Q: What is the starting design, and how does it sit on its target?

A: It is a 119-residue nanobody against an MPN domain-containing protein from Sorangium cellulosum. Every structure here is computed, and every verdict on binding comes from calculation, with no experiment behind it.

Q: These are the sequences, each numbered sequentially rather than by an antibody scheme.

Target: MRRRGRAPAEGLPSARVARTLGPRLASLVHEELWIAALDAHGRVRETRLLARGSDDALYVGRSTVLRRALDMAAHSFVLAHNHPSGDPTPTREDEAMTLELRHVGSELQVPLTAHVIVTPSGRYAAVHE

Starting nanobody: QVQLQESGGGLVQAGGSLRLSCAASGITISNNVLAWYRQTPGKQRERIAIIIEDGFARYVDSVKGRFTISRDDAKNTMYLQMNSLIPEDTAVYYCNLSKYRGGKATKFWGRGTQVTVSS

Backbone model:
């Protein structure tokens, strides 16, 4: 019998989702926001588009995100979007959305485990901490 | 000034029902997260139900199926319908509003209303 330490699945959730969605997100000229549903072991089970368009069209409400995560039977979820500019730096709005969803998701027992920004080079950054 | 005011508490026999109300003033409940907590003496305050802006709700197991949280944004009021009450439900019940901005939660609390369930 092997005792499991911290991470049952290989790699960080952000890295796994970046591997799954990165090629698509890196190729886009407009922003898209995607959700990845993770299982109890942290594996990506399903990904879905949440929003597409300009920065103005990308605003998605907390309830919309959380309902989608629950509809996908997610144990936890990751958000991913792209910055076509090539700058992976989270905006203030990216950071605020991430922290708010962490708080509410944890209270609803469907936590946000990561928020990933992908650039055209295929590199990615995880939004904060 | 933000104020949350609970009402509807009281003494009720086991098996009975109560409906708690929480009226907000100085803040709109629209687009904010609302919850009911309860506290018995000597224990920490426990969140028992939570509802988000579009009415999606979750409950702790001990009240699931017996309690229903709801909101009426037009009346700026949230409710807790408590059915099939048992003596273990005896507590002070608090309403809570959480406003999220800039990635931080600001929490507002009511003063609480006593619910006493006699056997």

Which parts meet?

A: The nanobody covers a helical patch of the target. In CDR1, the Asn31 backbone hydrogen-bonds to target Arg62, and Val33 rests on Val104. In CDR2, Glu53 and Asp54 form salt bridges with target Arg62 and Arg67, while Phe56 lies against Arg67, Leu70 and Leu108. Tyr100 of CDR3 covers target Glu100, His103 and Val104. The nanobody's Arg47 and Lys107 both pair with target Glu107.

Q: The first round changes Arg58 to Tyr, in CDR2. What happens?

A: It is expected to hurt. Arg58 lies against target Leu108 and hydrogen-bonds to its backbone. Tyrosine may be unable to reproduce that long, flexible reach, but the variant has no reliable pose to check.

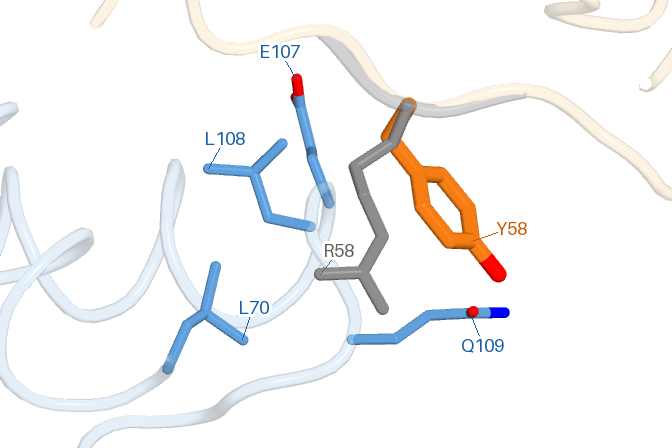
Arg58 to Tyr, overlaid on the earlier pose near target Leu70, Glu107, Leu108 and Gln109, with the old side chain gray, the new one orange and the target blue. The close-ups each come from a single predicted structure, whose polar contacts are dashed; some don't hold up in repeat predictions, and the text doesn't count them.

Q: And Arg58 to Ala?

A: This too is a poorer predicted binder, and its placement is uncertain. Alanine's side chain cannot hydrogen-bond to target Leu108. Since both a large and a small replacement fall short, arginine's particular chemistry probably matters. The starting sequence remains the working design.

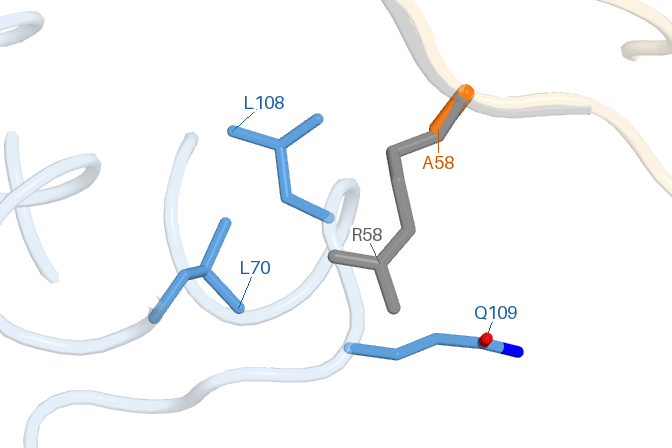
Arg58 to Ala, overlaid on the earlier pose near target Leu70, Leu108 and Gln109.

Q: What about Gly103 to Lys, in CDR3?

A: The modelled interface improves, and Lys103 enters the working design. The glycine only grazes target Ala96, Leu99, Glu100 and His103, and the lysine just brushes Leu99 and His103. Elsewhere, the nanobody's Ile50 gains contact with target Leu108. A positive charge may suit the nearby acidic residues, but no salt bridge appears, so the contacts explain little.

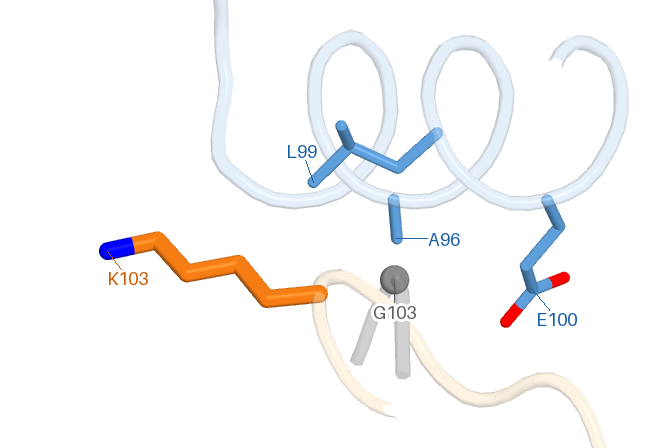
Gly103 to Lys, with target Ala96, Leu99 and Glu100.

Q: Next door, what does Gly102 to Lys do?

A: It is inferior by the score and is dropped. The Gly102 backbone hydrogen-bonds to target Glu100, whereas the variant cannot be placed with confidence. Glycine may allow a loop shape or close approach that a side chain obstructs.

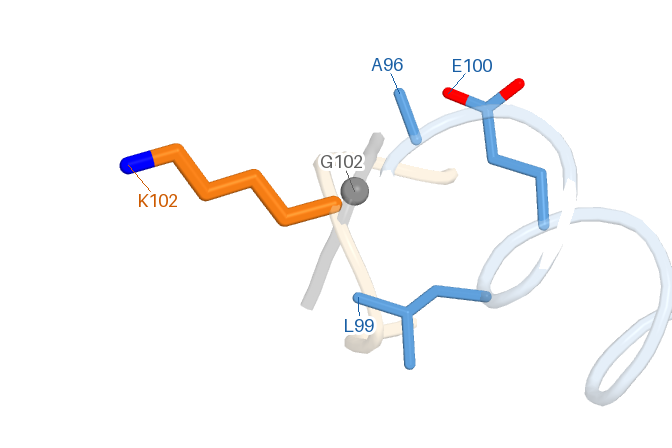
Gly102 to Lys, overlaid on the earlier pose near target Ala96, Leu99 and Glu100.

Q: How does Lys103 to Met fare?

A: The modelled interface deteriorates sharply. The lysine's light touch on target Leu99 and His103 gives way to an uncertain pose. Methionine is similarly long but uncharged, which suggests that length alone is not what lysine contributes.

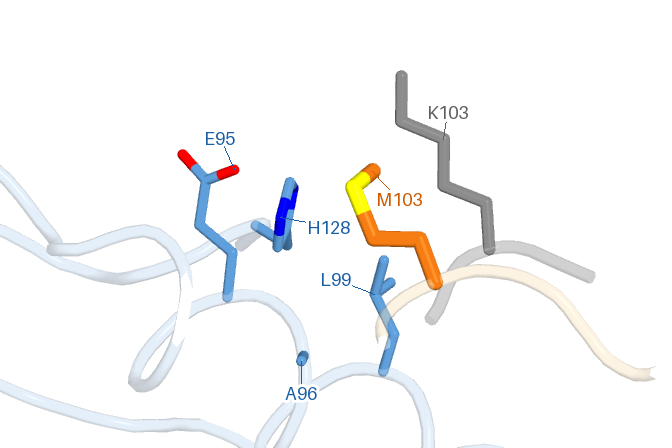
Lys103 to Met, with target Glu95, Ala96, Leu99 and His128.

Q: Back in CDR2, what about Asp54 to Trp?

A: That is a far poorer predicted binder. In the working design, Asp54 sits against target Ser63 and hydrogen-bonds to it. No dependable pose emerges with tryptophan, which plausibly crowds this polar spot and removes a negative charge near target Arg67.

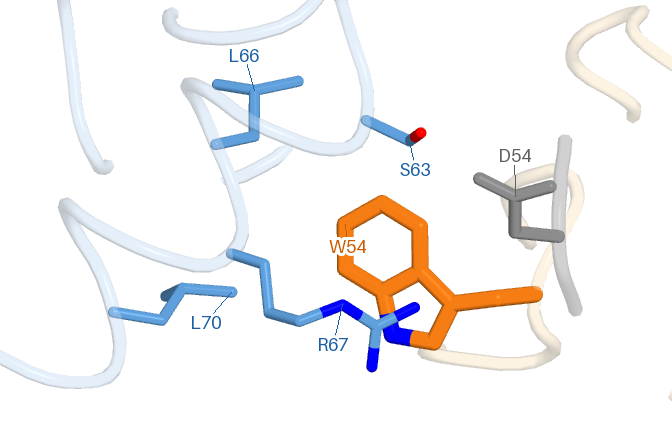
Asp54 to Trp, with target Ser63, Leu66, Arg67 and Leu70.

Q: And Lys103 to Leu?

A: It is expected to hurt badly, so the lysine stays. Leucine might seem a natural partner for target Leu99, which the lysine skims, yet the variant finds no convincing pose. As with methionine, a hydrophobic side chain seems a poor substitute for the charged one.

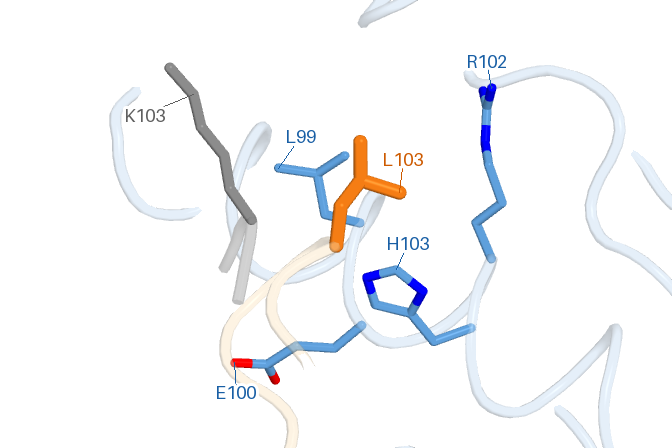
Lys103 to Leu, overlaid on the earlier pose near target Leu99, Glu100, Arg102 and His103.

Q: What comes of Phe56 to Tyr, in CDR2?

A: The variant is far inferior by the score. Phe56 rests on target Arg67 and Leu70, and adding just a hydroxyl leaves the pose in doubt. The site may lack room for a longer ring, or a partner for its polar tip.

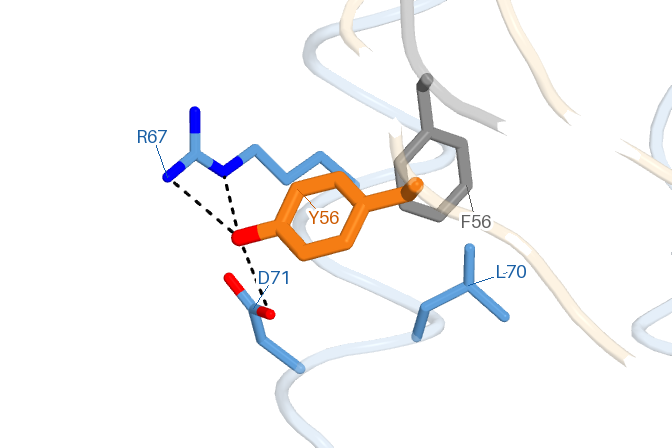
Phe56 to Tyr, with target Arg67, Leu70 and Asp71.

Q: This round pairs Asp54 to Asn with Tyr100 to Asp. What is the result?

A: The modelled interface deteriorates, and neither is kept. Asp54 hydrogen-bonds to target Ser63, while Tyr100 covers His103 and Val104 and hydrogen-bonds to Glu107. The variant has no trustworthy pose. Losing the ring and putting an acid near target glutamates could be costly, but so could neutralizing Asp54, and the effects cannot be separated.

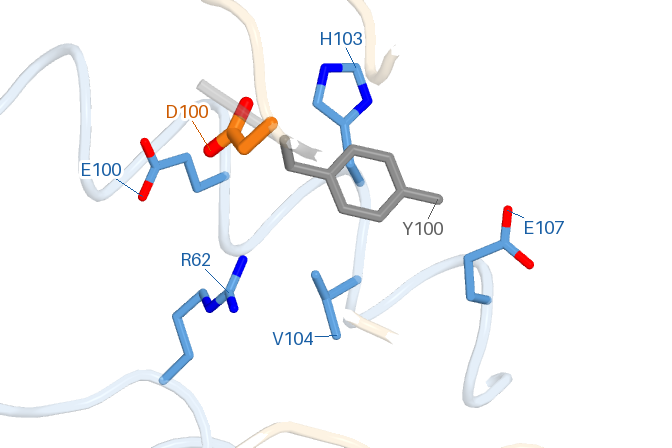
Tyr100 to Asp, overlaid on the earlier pose near target Arg62, Glu100, His103, Val104 and Glu107.

Q: What about Phe56 to Ile?

A: It is a better predicted binder, and Ile56 joins Lys103 in the working design. Where phenylalanine lies on target Arg67 and Leu70, isoleucine lies on Ser63 and Arg67. The nanobody's Asp54 gains a backbone hydrogen bond to Arg67, though Ile52 loses touch with Ser63. Taken with the tyrosine result, this suggests that a compact nonpolar side chain lets the loop settle more comfortably.

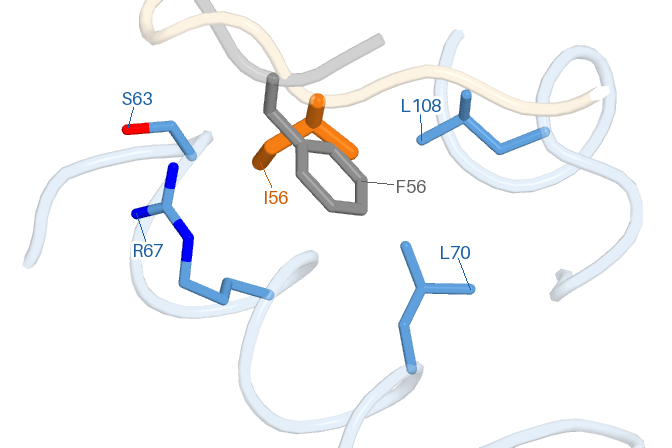
Phe56 to Ile, with target Ser63, Arg67, Leu70 and Leu108.

Q: In the same loop, how does Glu53 to Trp do?

A: It is expected to hurt and is set aside. Glu53 touches target Ser63 and forms a salt bridge with Arg62, while tryptophan spreads over Arg62, Glu100 and Val104. Gly102 gains a backbone hydrogen bond to target His103, and Asn31 bonds to Arg62 through its side chain instead of its backbone. However, Val33 leaves target Val104, and Arg47 fits less closely against Glu107. The new packing apparently cannot repay the lost charge pair and disturbed neighbours.

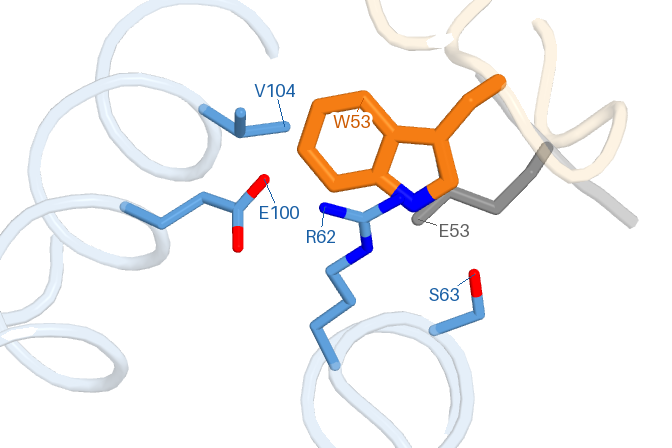
Glu53 to Trp, with target Arg62, Ser63, Glu100 and Val104.

Q: And Asp54 to Val together with Lys103 to Asn?

A: The pair makes a much poorer predicted binder, with no credible pose. Asp54 hydrogen-bonds to target Ser63 and, through its backbone, to Arg67, and Lys103 now rests on Leu99. Valine cannot make the side-chain bond, and asparagine lacks lysine's reach and charge. Either could be responsible.

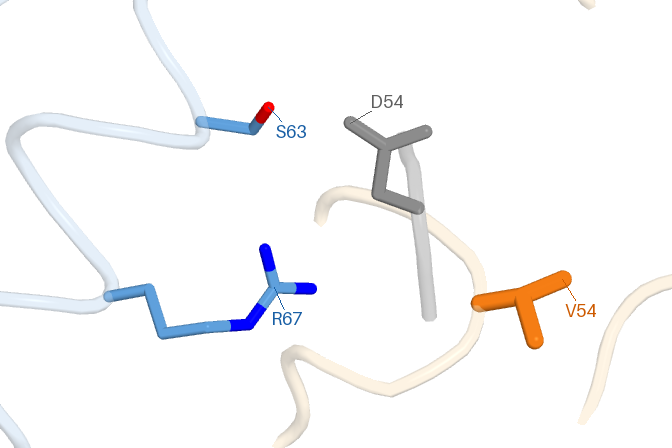
Asp54 to Val, overlaid on the earlier pose near target Ser63 and Arg67.

Q: What happens with Asn31 to Gln in CDR1 and Lys99 to Glu in CDR3?

A: The modelled interface improves greatly, and both enter the working design. Gln31 keeps asparagine's backbone hydrogen bond to target Arg62, and position 99 has no stable target contact before or after. The differences lie elsewhere: Tyr100 gains a backbone hydrogen bond to target Arg62, Glu53 nestles against that arginine, and Ile52 returns to Ser63, while Arg58 loses its packing against Leu108. An indirect effect on loop shape or charge is plausible, but neither replacement can be credited alone.

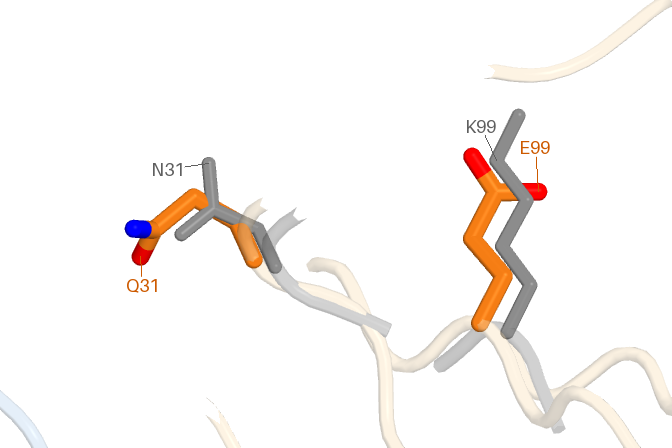
Asn31 to Gln and Lys99 to Glu, with no target residue close enough to draw.

Q: How about Glu53 to Arg with Ala105 to Asn, in CDR2 and CDR3?

A: Together they are expected to hurt severely. The nanobody adopts a different pose, in which Arg53 has no lasting contact. Ala105 rests on target His103, whereas Asn105 merely grazes target Asp56. Turning the salt bridge with Arg62 into a meeting of like charges is a likely cause, though the second replacement may contribute.

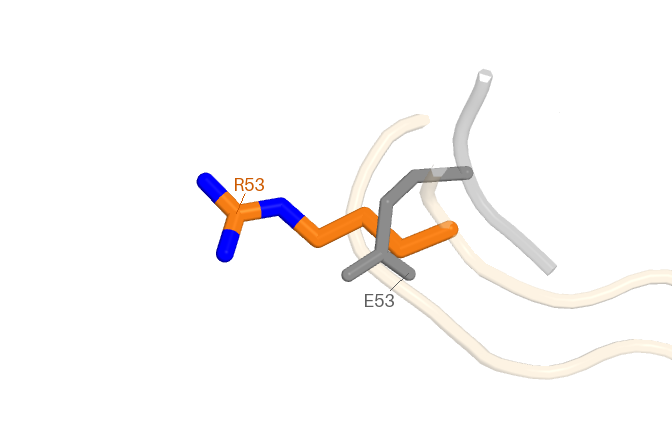
Glu53 to Arg, with the old binder overlaid on the new pose and no target residue close enough to draw.

Q: What does Arg101 to His do, in CDR3?

A: The score is essentially unchanged, so the working design keeps arginine. Arg101 only brushes target Glu100, and histidine brushes Arg62 and Glu100. Such marginal contact probably explains the tolerance.

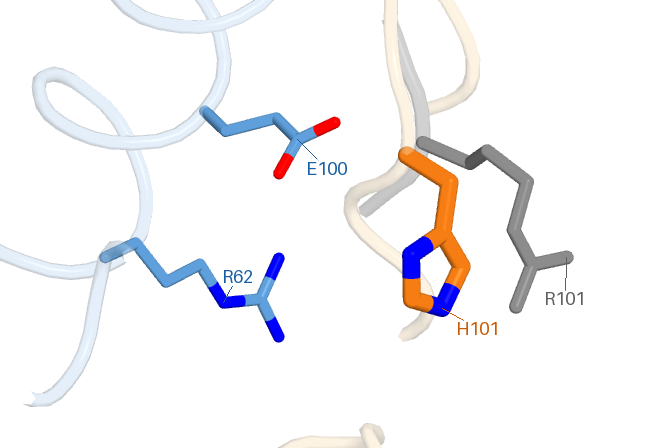
Arg101 to His, with target Arg62 and Glu100.

Q: And Ile52 to Pro with Tyr100 to Gly?

A: That combination is far inferior by the score. Ile52 lies on target Ser63, Val104 and Leu108, while Tyr100 covers His103, Val104 and Glu107 and hydrogen-bonds to Arg62 and Glu107. In the variant's altered pose, Pro52 meets target Ser85 and Pro120, and Gly100 holds nothing consistently. Removing central packing from both loops probably undoes the site, though each replacement's share is unknown.

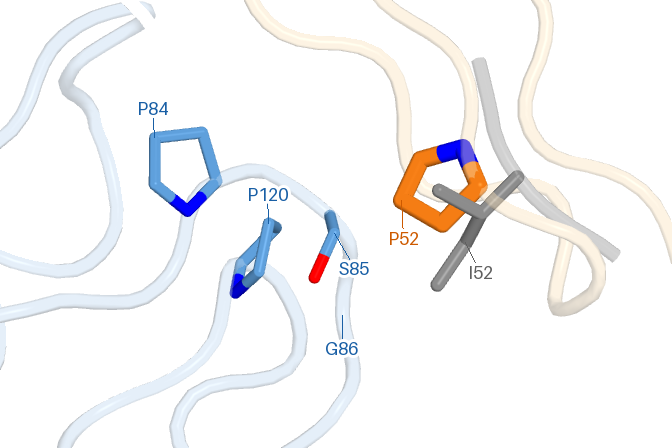
Ile52 to Pro, with the old binder overlaid on the new pose near target Pro84, Ser85, Gly86 and Pro120.

Q: Which design comes out best overall?

A: The one carrying Asn31 to Gln, Phe56 to Ile, Lys99 to Glu and Gly103 to Lys. It is a far better predicted binder than the start, and its interface is modelled with confidence.

Final nanobody: QVQLQESGGGLVQAGGSLRLSCAASGITISQNVLAWYRQTPGKQRERIAIIIEDGIARYVDSVKGRFTISRDDAKNTMYLQMNSLIPEDTAVYYCNLSEYRGKKATKFWGRGTQVTVSS

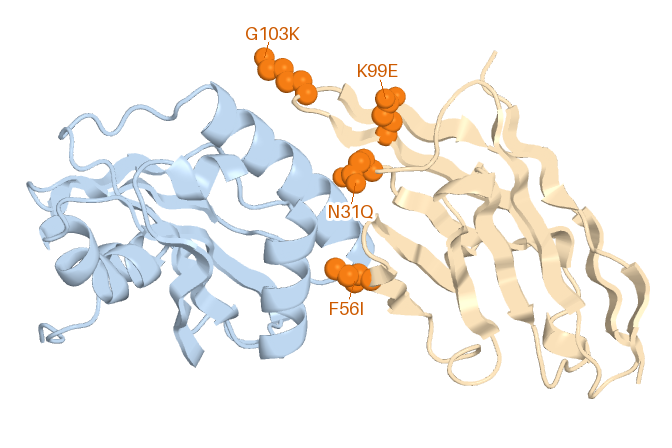
The whole final complex, with the target pale blue, the nanobody pale orange and side chains that differ from the start as orange spheres.

Q: So what does this target want from a binder?

A: The predictions favor a nonpolar centre with matched charges around it. The nanobody's Val33, Ile50, Ile52 and Tyr100 cover the patch around target Val104 and Leu108, with compact Ile56 alongside. Acidic Glu53 meets target Arg62, small polar Asp54 meets Ser63, and basic Arg47 and Lys107 meet Glu107. Several of these, including Arg47 and Lys107, are never varied, so only their contacts support them.

The models also favor arginine at nanobody position 58, glycine at 102, lysine at 103, and Gln31 with Glu99 as a pair, while 101 accepts arginine or histidine. They argue against tryptophan at 53 or 54, tyrosine at 56, hydrophobic side chains at 103 and, on the evidence of paired replacements only, a positive charge at 53 or loss of the ring at 100.